The target is a DUF211 domain-containing protein from the TACK group of archaea, and the sequence shown may be one domain of it.

Target: MSETRESVLITRLVLDVLKPHQPDIVEFSKRLAGVKGVRRVDSSVLEMDAETETVKLIIDGNDLDVEVIGETIKALGGAIHSVDATVVEKIERKR

The site is largely helical, running through E27, R31 and G34 and from E67 to L76, with loop residues Q22, P23, K36 and G77 alongside. The binder is a nanobody, numbered sequentially along its chain rather than by an antibody scheme.

Starting design: QVQLQESGGGLVQPGGSLRLSCAASGTTFSYKTMGWYRQAPGKERELVASIITDDIGRYAESVEGRFTISRDNVKNTLYLQMNSLKPEDTAMYYCRDFSSGSWGQGTQVTVSS

This is the structural model for those sequences.
């Protein structure tokens, strides 16, 4: 007997983030990729100032936890300026 | 399954020190971002300190210079050394593993004369 289970999951987040120069974008991205559910982090510096950088983050994954991602960015010294885009998927699974 | 257990809280006089510990099972701390939060009565939970690498920590302004975050990757334990404690540091303290988003159960710190 099959049981169908419906889930509504966030699979992509696009974020505009202000971060200090340290950690650098490579280290920042590696730490963010370590969050459960994150599969891919595509990061680009959009603007660089004397003390900070504005970074575009494209985060792909399965069942992304926005609260955990946001708190991780904060723990790395960043601040989310805006959530620019998201992808949400309805997934049905048979047992 | 990540499990986190805080310890080391207690009652201490202003100016005193405490060291909090957070032992983990079901994960390893190496190369992970970890942090300490606190929640005072009637207030929201706030990030107090985070460790980004073994050598780099970040701190809330209210505790900078007084608190030190560290970890022992062999013992799989996160620490928070709290010096020069003030009554406003009174709170329930929680450790958090940002990889899983998991919380510990908390340890109470009370700073009172």
């Amino acid at each position: 007997m099959s049981e169908t289970r419906e889930s509504v999951l966030i699979t992509r987040l696009v974020l505009d983030v202000l971060k200090p120069h340290q950690p650098d974008i490579v280290e920042f991205s590696k730490r963010l990729a370590g969050v459960k559910g994150v599969r891919r982090v595509d990061s680009s510096v959009l603007e660089m100032d004397a003390e900070t950088e504005t970074v575009k983050l494209i985060i792909d994954g399965n069942d992304l936890d926005v609260e955990v991602i946001g708190e991780t960015i904060k723990a790395l010294g960043g601040a989310i300026h805006s959530v620019d885009a998201t992808v949400v998927e309805k997934i049905e699974r048979k047992r | 399954q990540v499990q986190l257990q805080e310890s080391g809280g207690g009652l201490v006089q202003p100016g005193g020190s405490l060291r909090l510990s957070c032992a983990a099972s079901g994960t390893t701390f190496s190369y992970k971002t970890m942090g300490w939060y606190r929640q005072a009565p009637g207030k929201e939970r706030e990030l107090v300190a985070s460790i980004i690498t073994d050598d780099i920590g970040r701190y809330a302004e209210s505790v900078e210079g007084r608190f030190t975050i560290s970890r022992d990757n062999v013992k799989n334990t996160l620490y928070l050394q709290m010096n020069s404690l003030k009554p406003e540091d009174t709170a329930m303290y929680y450790c958090r593993d940002f990889s899983s988003g998991s919380w510990g159960q908390g340890t109470q710190v009370t700073v009172s004369s």

Every structure and outcome here is computed, and none is measured. At the outset, the binder's CDR1 meets target R31, CDR2 lies over P23 and A75 to G77, and CDR3 reaches G34, K36 and the helix bearing E67. From the framework, Y37 hydrogen-bonds to target E71, and L47 rests against target K74 and A75. Each candidate mutates the running best and is compared with it.

What does S50R do in CDR2?

Prediction: It is expected to reduce affinity greatly. Binder S50 sits against target A75 and hydrogen-bonds to its backbone, whereas the arginine variant has no reliable pose. A long, charged side chain probably cannot fit so close to the helix.

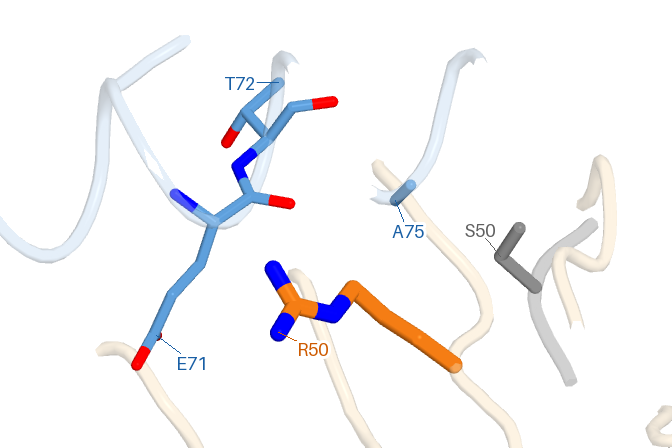
S50R near target E71, T72 and A75, with the old side chain gray, the new one orange and target residues blue. Only one of the repeated predictions is pictured each time, with dashes for its possible hydrogen bonds; the discussion ignores those that don't recur across predictions.

How does S100K fare in CDR3?

Prediction: The candidate is predicted to bind worse. Binder S100 only grazes target K36, and with lysine the placement becomes uncertain. Repulsion between two positive side chains is a plausible cause.

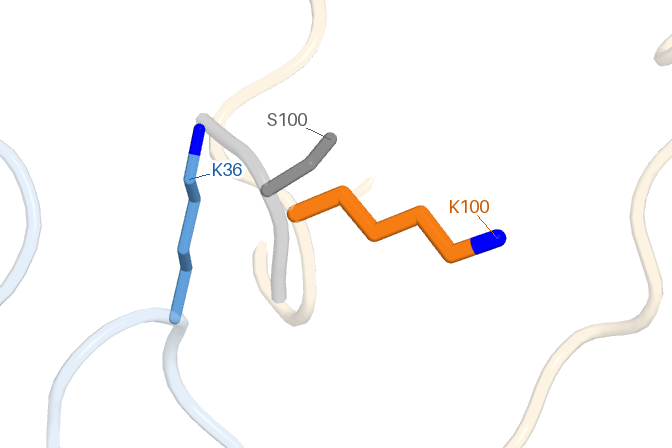
S100K beside target K36.

What about T53V, in CDR2?

Prediction: Much worse binding is expected. Binder T53 lies at the fringe of target E27 and R31, and the valine variant finds no convincing pose. Valine keeps the shape but lacks the hydroxyl, which may suit these charged neighbours, though such faint contacts hardly explain so large a loss.

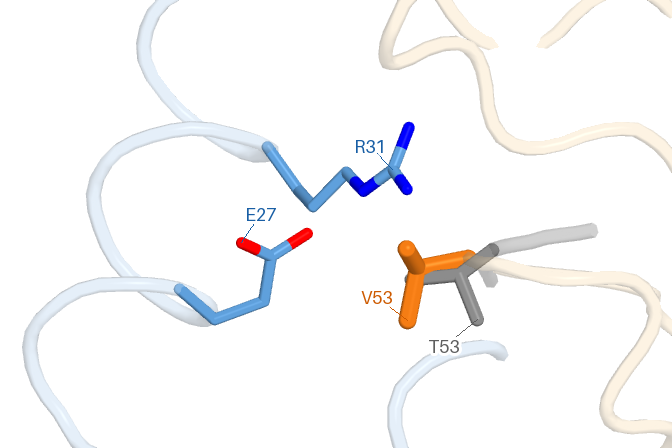
T53V with target E27 and R31.

What follows from R96G in CDR3?

Prediction: This mutation should sharply reduce affinity. Binder R96 forms a salt bridge with target E67, which glycine cannot replace, and the complex is no longer modelled with confidence. That charge pair may anchor CDR3.

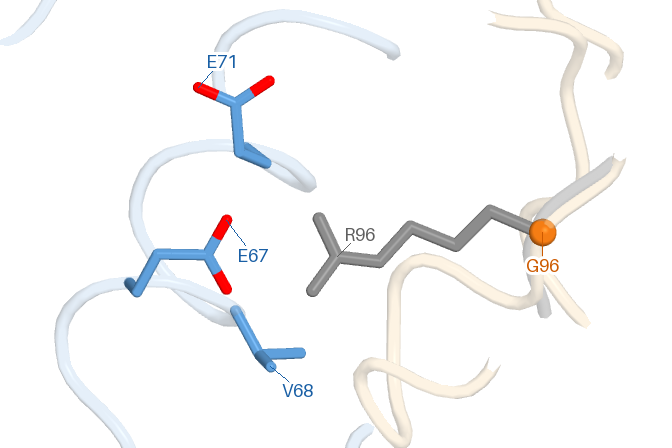
R96G laid onto the earlier design's pose, with target E67, V68 and E71.

Suppose I52W in CDR2 comes together with R96V in CDR3?

Prediction: The pair is predicted to bind far worse. Binder I52 nestles against target P23 and L76 and makes a backbone hydrogen bond to target R31, while binder R96 supplies the salt bridge. No dependable pose remains, and either added bulk or lost charge could be responsible.

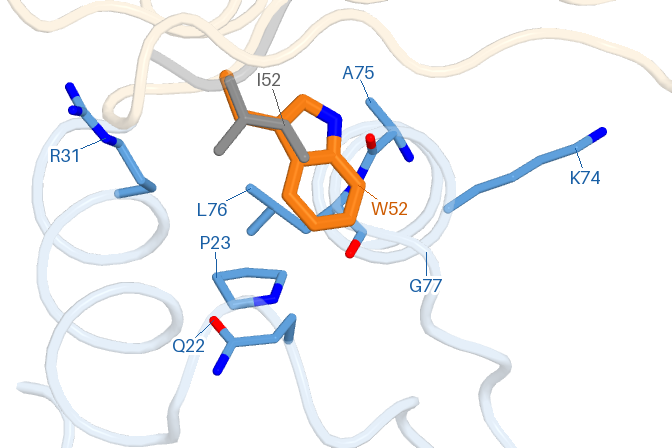
I52W from this variant laid onto the earlier design's pose, with target Q22, P23, R31 and K74 to G77.

And I52W by itself?

Prediction: Again, a steep drop in affinity is expected. Even with binder R96 intact, the placement is uncertain. Tryptophan is hydrophobic like isoleucine, but its rings are probably too large for the space by target P23 and L76.

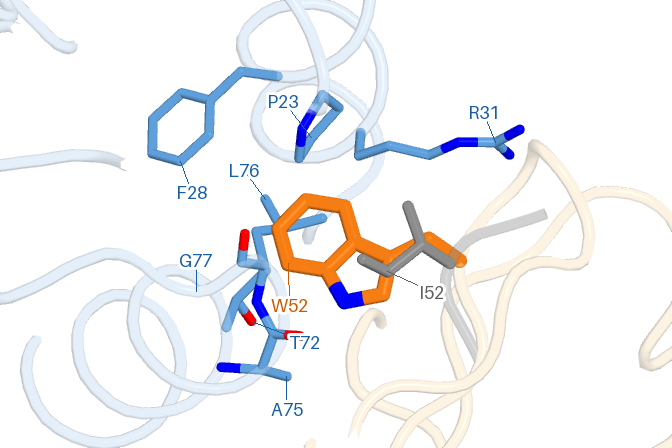
I52W laid onto the earlier design's pose, with target P23, F28, R31, T72 and A75 to G77.

What happens with Y31F in CDR1?

Prediction: Affinity is expected to stay about the same, so the running best stands. Both tyrosine and phenylalanine hydrogen-bond to target R31 through the backbone, which suggests the tyrosine hydroxyl adds little.

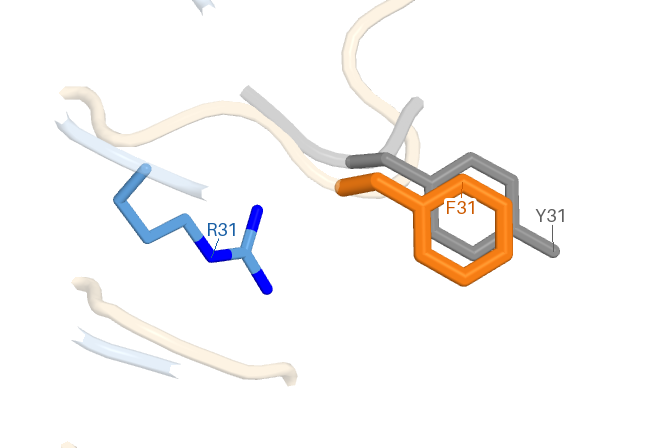
Y31F beside target R31.

How do S50G in CDR2 and S99N in CDR3 fare together?

Prediction: They are expected to reduce affinity. Glycine removes the hydroxyl that bonds to target A75. Binder S99 hydrogen-bonds to the backbones of target G34 and K36, where the longer asparagine may fit less well. The variant has no trustworthy pose, and the two effects cannot be separated.

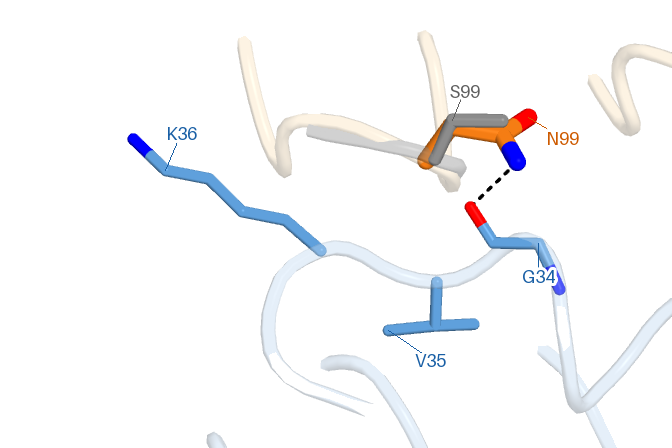
S99N with target G34, V35 and K36.

What does Y31E do in CDR1?

Prediction: It is expected to enhance affinity greatly, and it becomes the running best. The backbone hydrogen bond to target R31 persists, so the direct contacts at this step do not explain the gain. A likely reason is attraction between the new negative charge and that arginine, something neither aromatic residue offers.

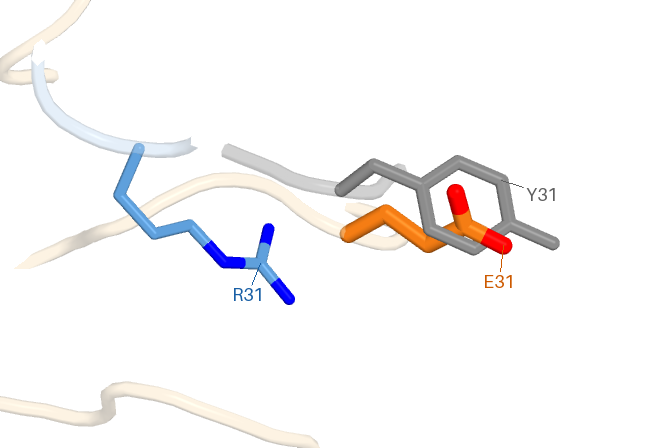
Y31E beside target R31.

What about T33W, also in CDR1?

Prediction: The candidate is predicted to bind much worse. Binder T33 lightly brushes target R31, A75 and L76, while tryptophan leaves the pose unresolved. Light contact need not mean spare room, and the large rings may push the surfaces apart.

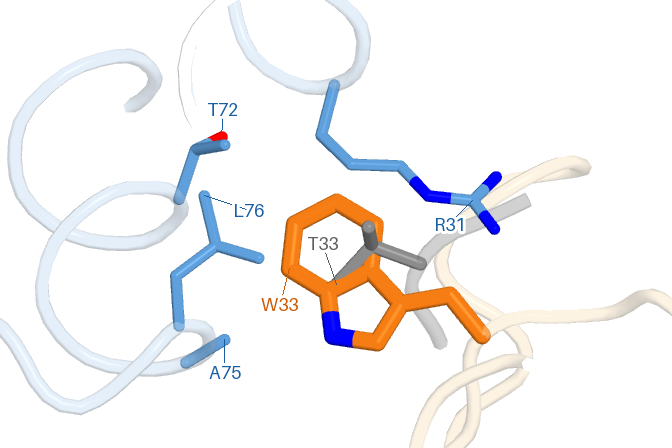
T33W with target R31, T72, A75 and L76.

How does K32H fare in the same loop?

Prediction: Better binding is predicted, and the mutation is carried forward. Histidine, like lysine, only skims target R31, but binder T53 now packs against target E27. Replacing a positive charge with a mostly neutral ring may ease repulsion from the arginine and let the neighbouring loop settle.

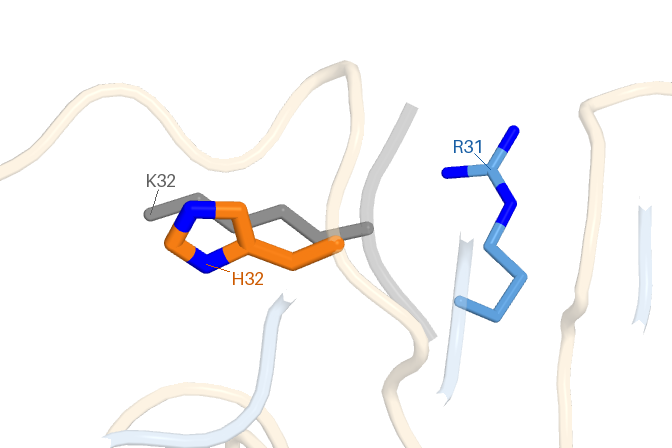
K32H near target R31.

What comes of I56L with R58K, both in CDR2?

Prediction: Together they are expected to enhance affinity, and both join the running best. Binder L56 packs against target P23, which isoleucine scarcely reached. Binder K58 keeps arginine's contact with target G77, adds one with L76 and hydrogen-bonds to the backbone of Q22. The fit appears closer, but neither mutation can be credited alone.

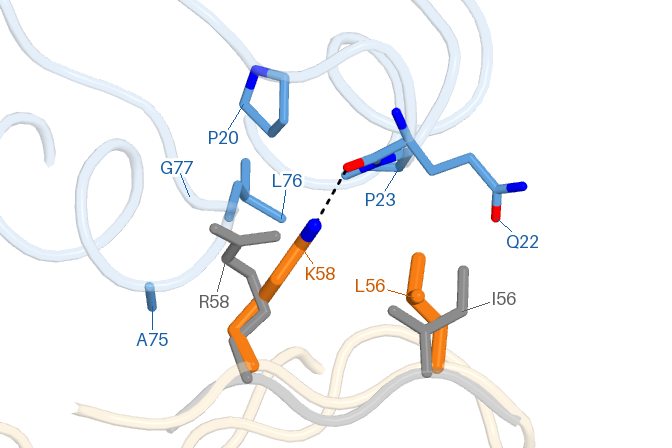
I56L and R58K with target P20, Q22, P23 and A75 to G77.

What if CDR2 takes S50W and I52E?

Prediction: Far worse binding is expected. Tryptophan replaces the small serine bonded to target A75, and glutamate replaces an isoleucine that now packs against target P23, R31 and L76. No credible pose emerges. Crowding, a buried charge or both could be the cause.

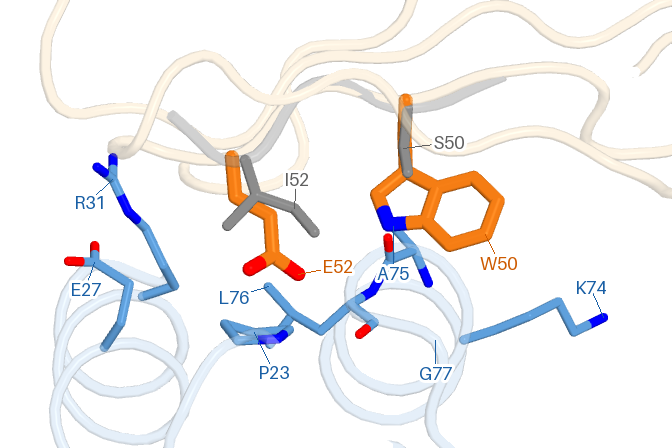
S50W and I52E laid onto the earlier design's pose, with target P23, E27, R31 and K74 to G77.

What is the effect of R96K in CDR3?

Prediction: It is expected to reduce affinity substantially. The salt bridge moves from target E67 to E71. Binder L56 gains contact with target Q22, but binder Y37 loses its hydrogen bond to target E71, and binder S99 loses its bond to target G34. Positive charge alone seems insufficient, with arginine's reach and broad tip probably holding the arrangement together.

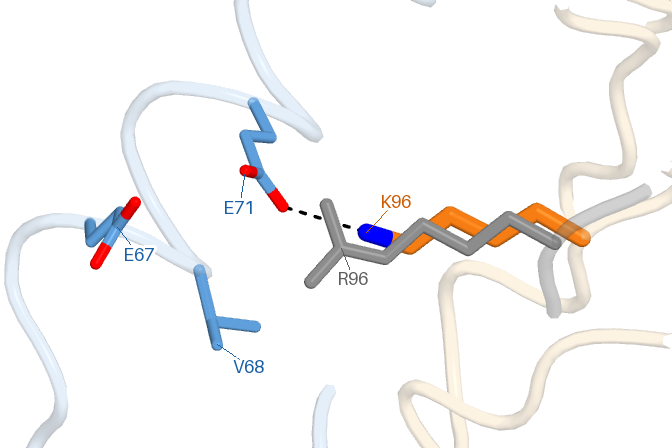
R96K with target E67, V68 and E71.

How do S50V in CDR2 and S100N in CDR3 combine?

Prediction: This candidate is predicted to bind far worse. Valine still touches target A75 but cannot make serine's hydrogen bond, while asparagine stays at the edge of target K36. Binder R96 switches from target E67 to E71, binder Y37 loses its bond to E71, and binder L47 leaves target K74. The missing hydroxyl is a plausible trigger, though S50V is not tested alone.

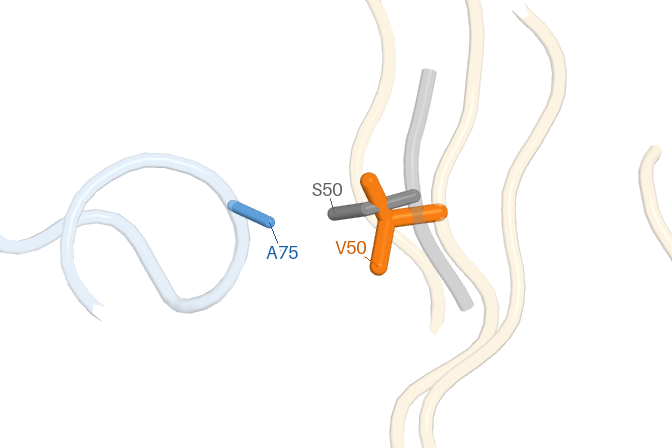
S50V beside target A75.

What about K58N in CDR2 with R96F in CDR3?

Prediction: A large loss of affinity is expected. Binder N58 hydrogen-bonds to the backbone of target A75, giving up lysine's contacts with Q22, L76 and G77. Binder F96 has no lasting contact in place of the salt bridge, and binder S99 loses its bond to target G34. The result fits the other substitutions at 96, but K58N may also contribute.

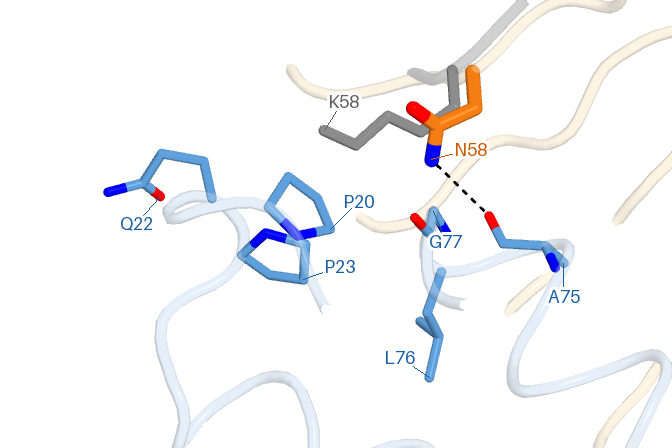
K58N with target P20, Q22, P23 and A75 to G77.

What does I52D do in CDR2?

Prediction: It should bind much worse. Isoleucine's packing against target P23, R31 and L76 gives way to an uncertain pose. Despite the nearby arginine, a short, charged side chain probably suits this largely nonpolar patch poorly.

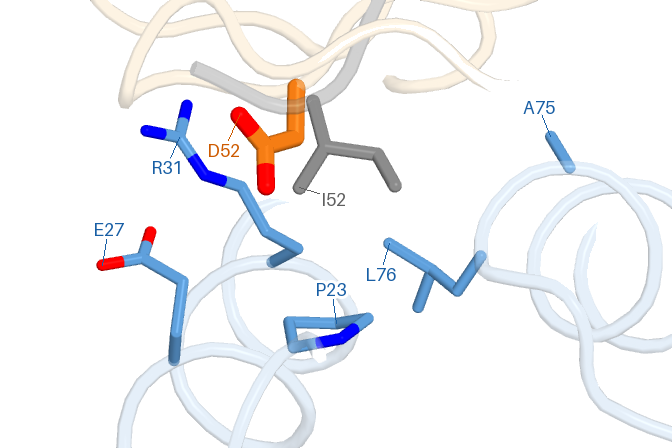
I52D laid onto the earlier design's pose, with target P23, E27, R31, A75 and L76.

The best design overall carries Y31E, K32H, I56L and R58K, and is predicted to bind far better than the start.

Final design: QVQLQESGGGLVQPGGSLRLSCAASGTTFSEHTMGWYRQAPGKERELVASIITDDLGKYAESVEGRFTISRDNVKNTLYLQMNSLKPEDTAMYYCRDFSSGSWGQGTQVTVSS

Its interface is modelled with confidence and shows a salt bridge between binder E31 and target R31, although the binder's framework R71 places a like charge near that same arginine.

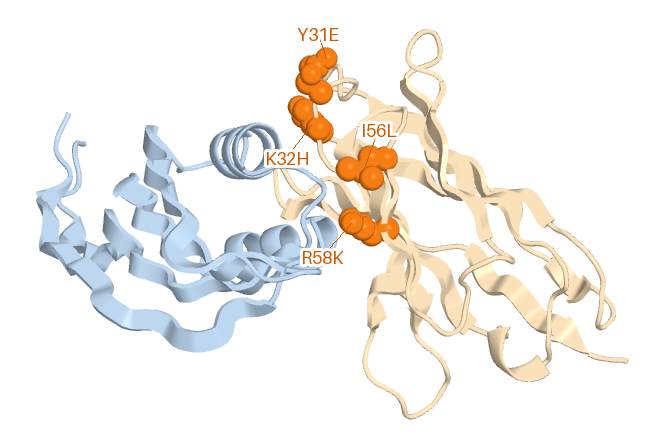
The whole final complex, with the target pale blue, the binder pale orange and side chains that differ from the start as orange spheres.

What, then, does this target want from a binder? Near target R31, the predictions favor glutamate at binder position 31 and histidine over lysine at 32. They favor a small hydroxyl at 50 for the backbone of target A75, a medium-sized hydrophobic isoleucine at 52 for P23 and L76, and arginine specifically at 96 for E67. Binder L56 and K58 are favored as a pair, with threonine kept at 33 and 53. Binder Y37, L47, F98 and S99 complete the modelled interface, with F98 lying on target E71, T72 and A75, though none is tested alone. The predictions argue against bulk at binder positions 33, 50 and 52, acid at 52, valine at 53, lysine at 100 and replacing R96.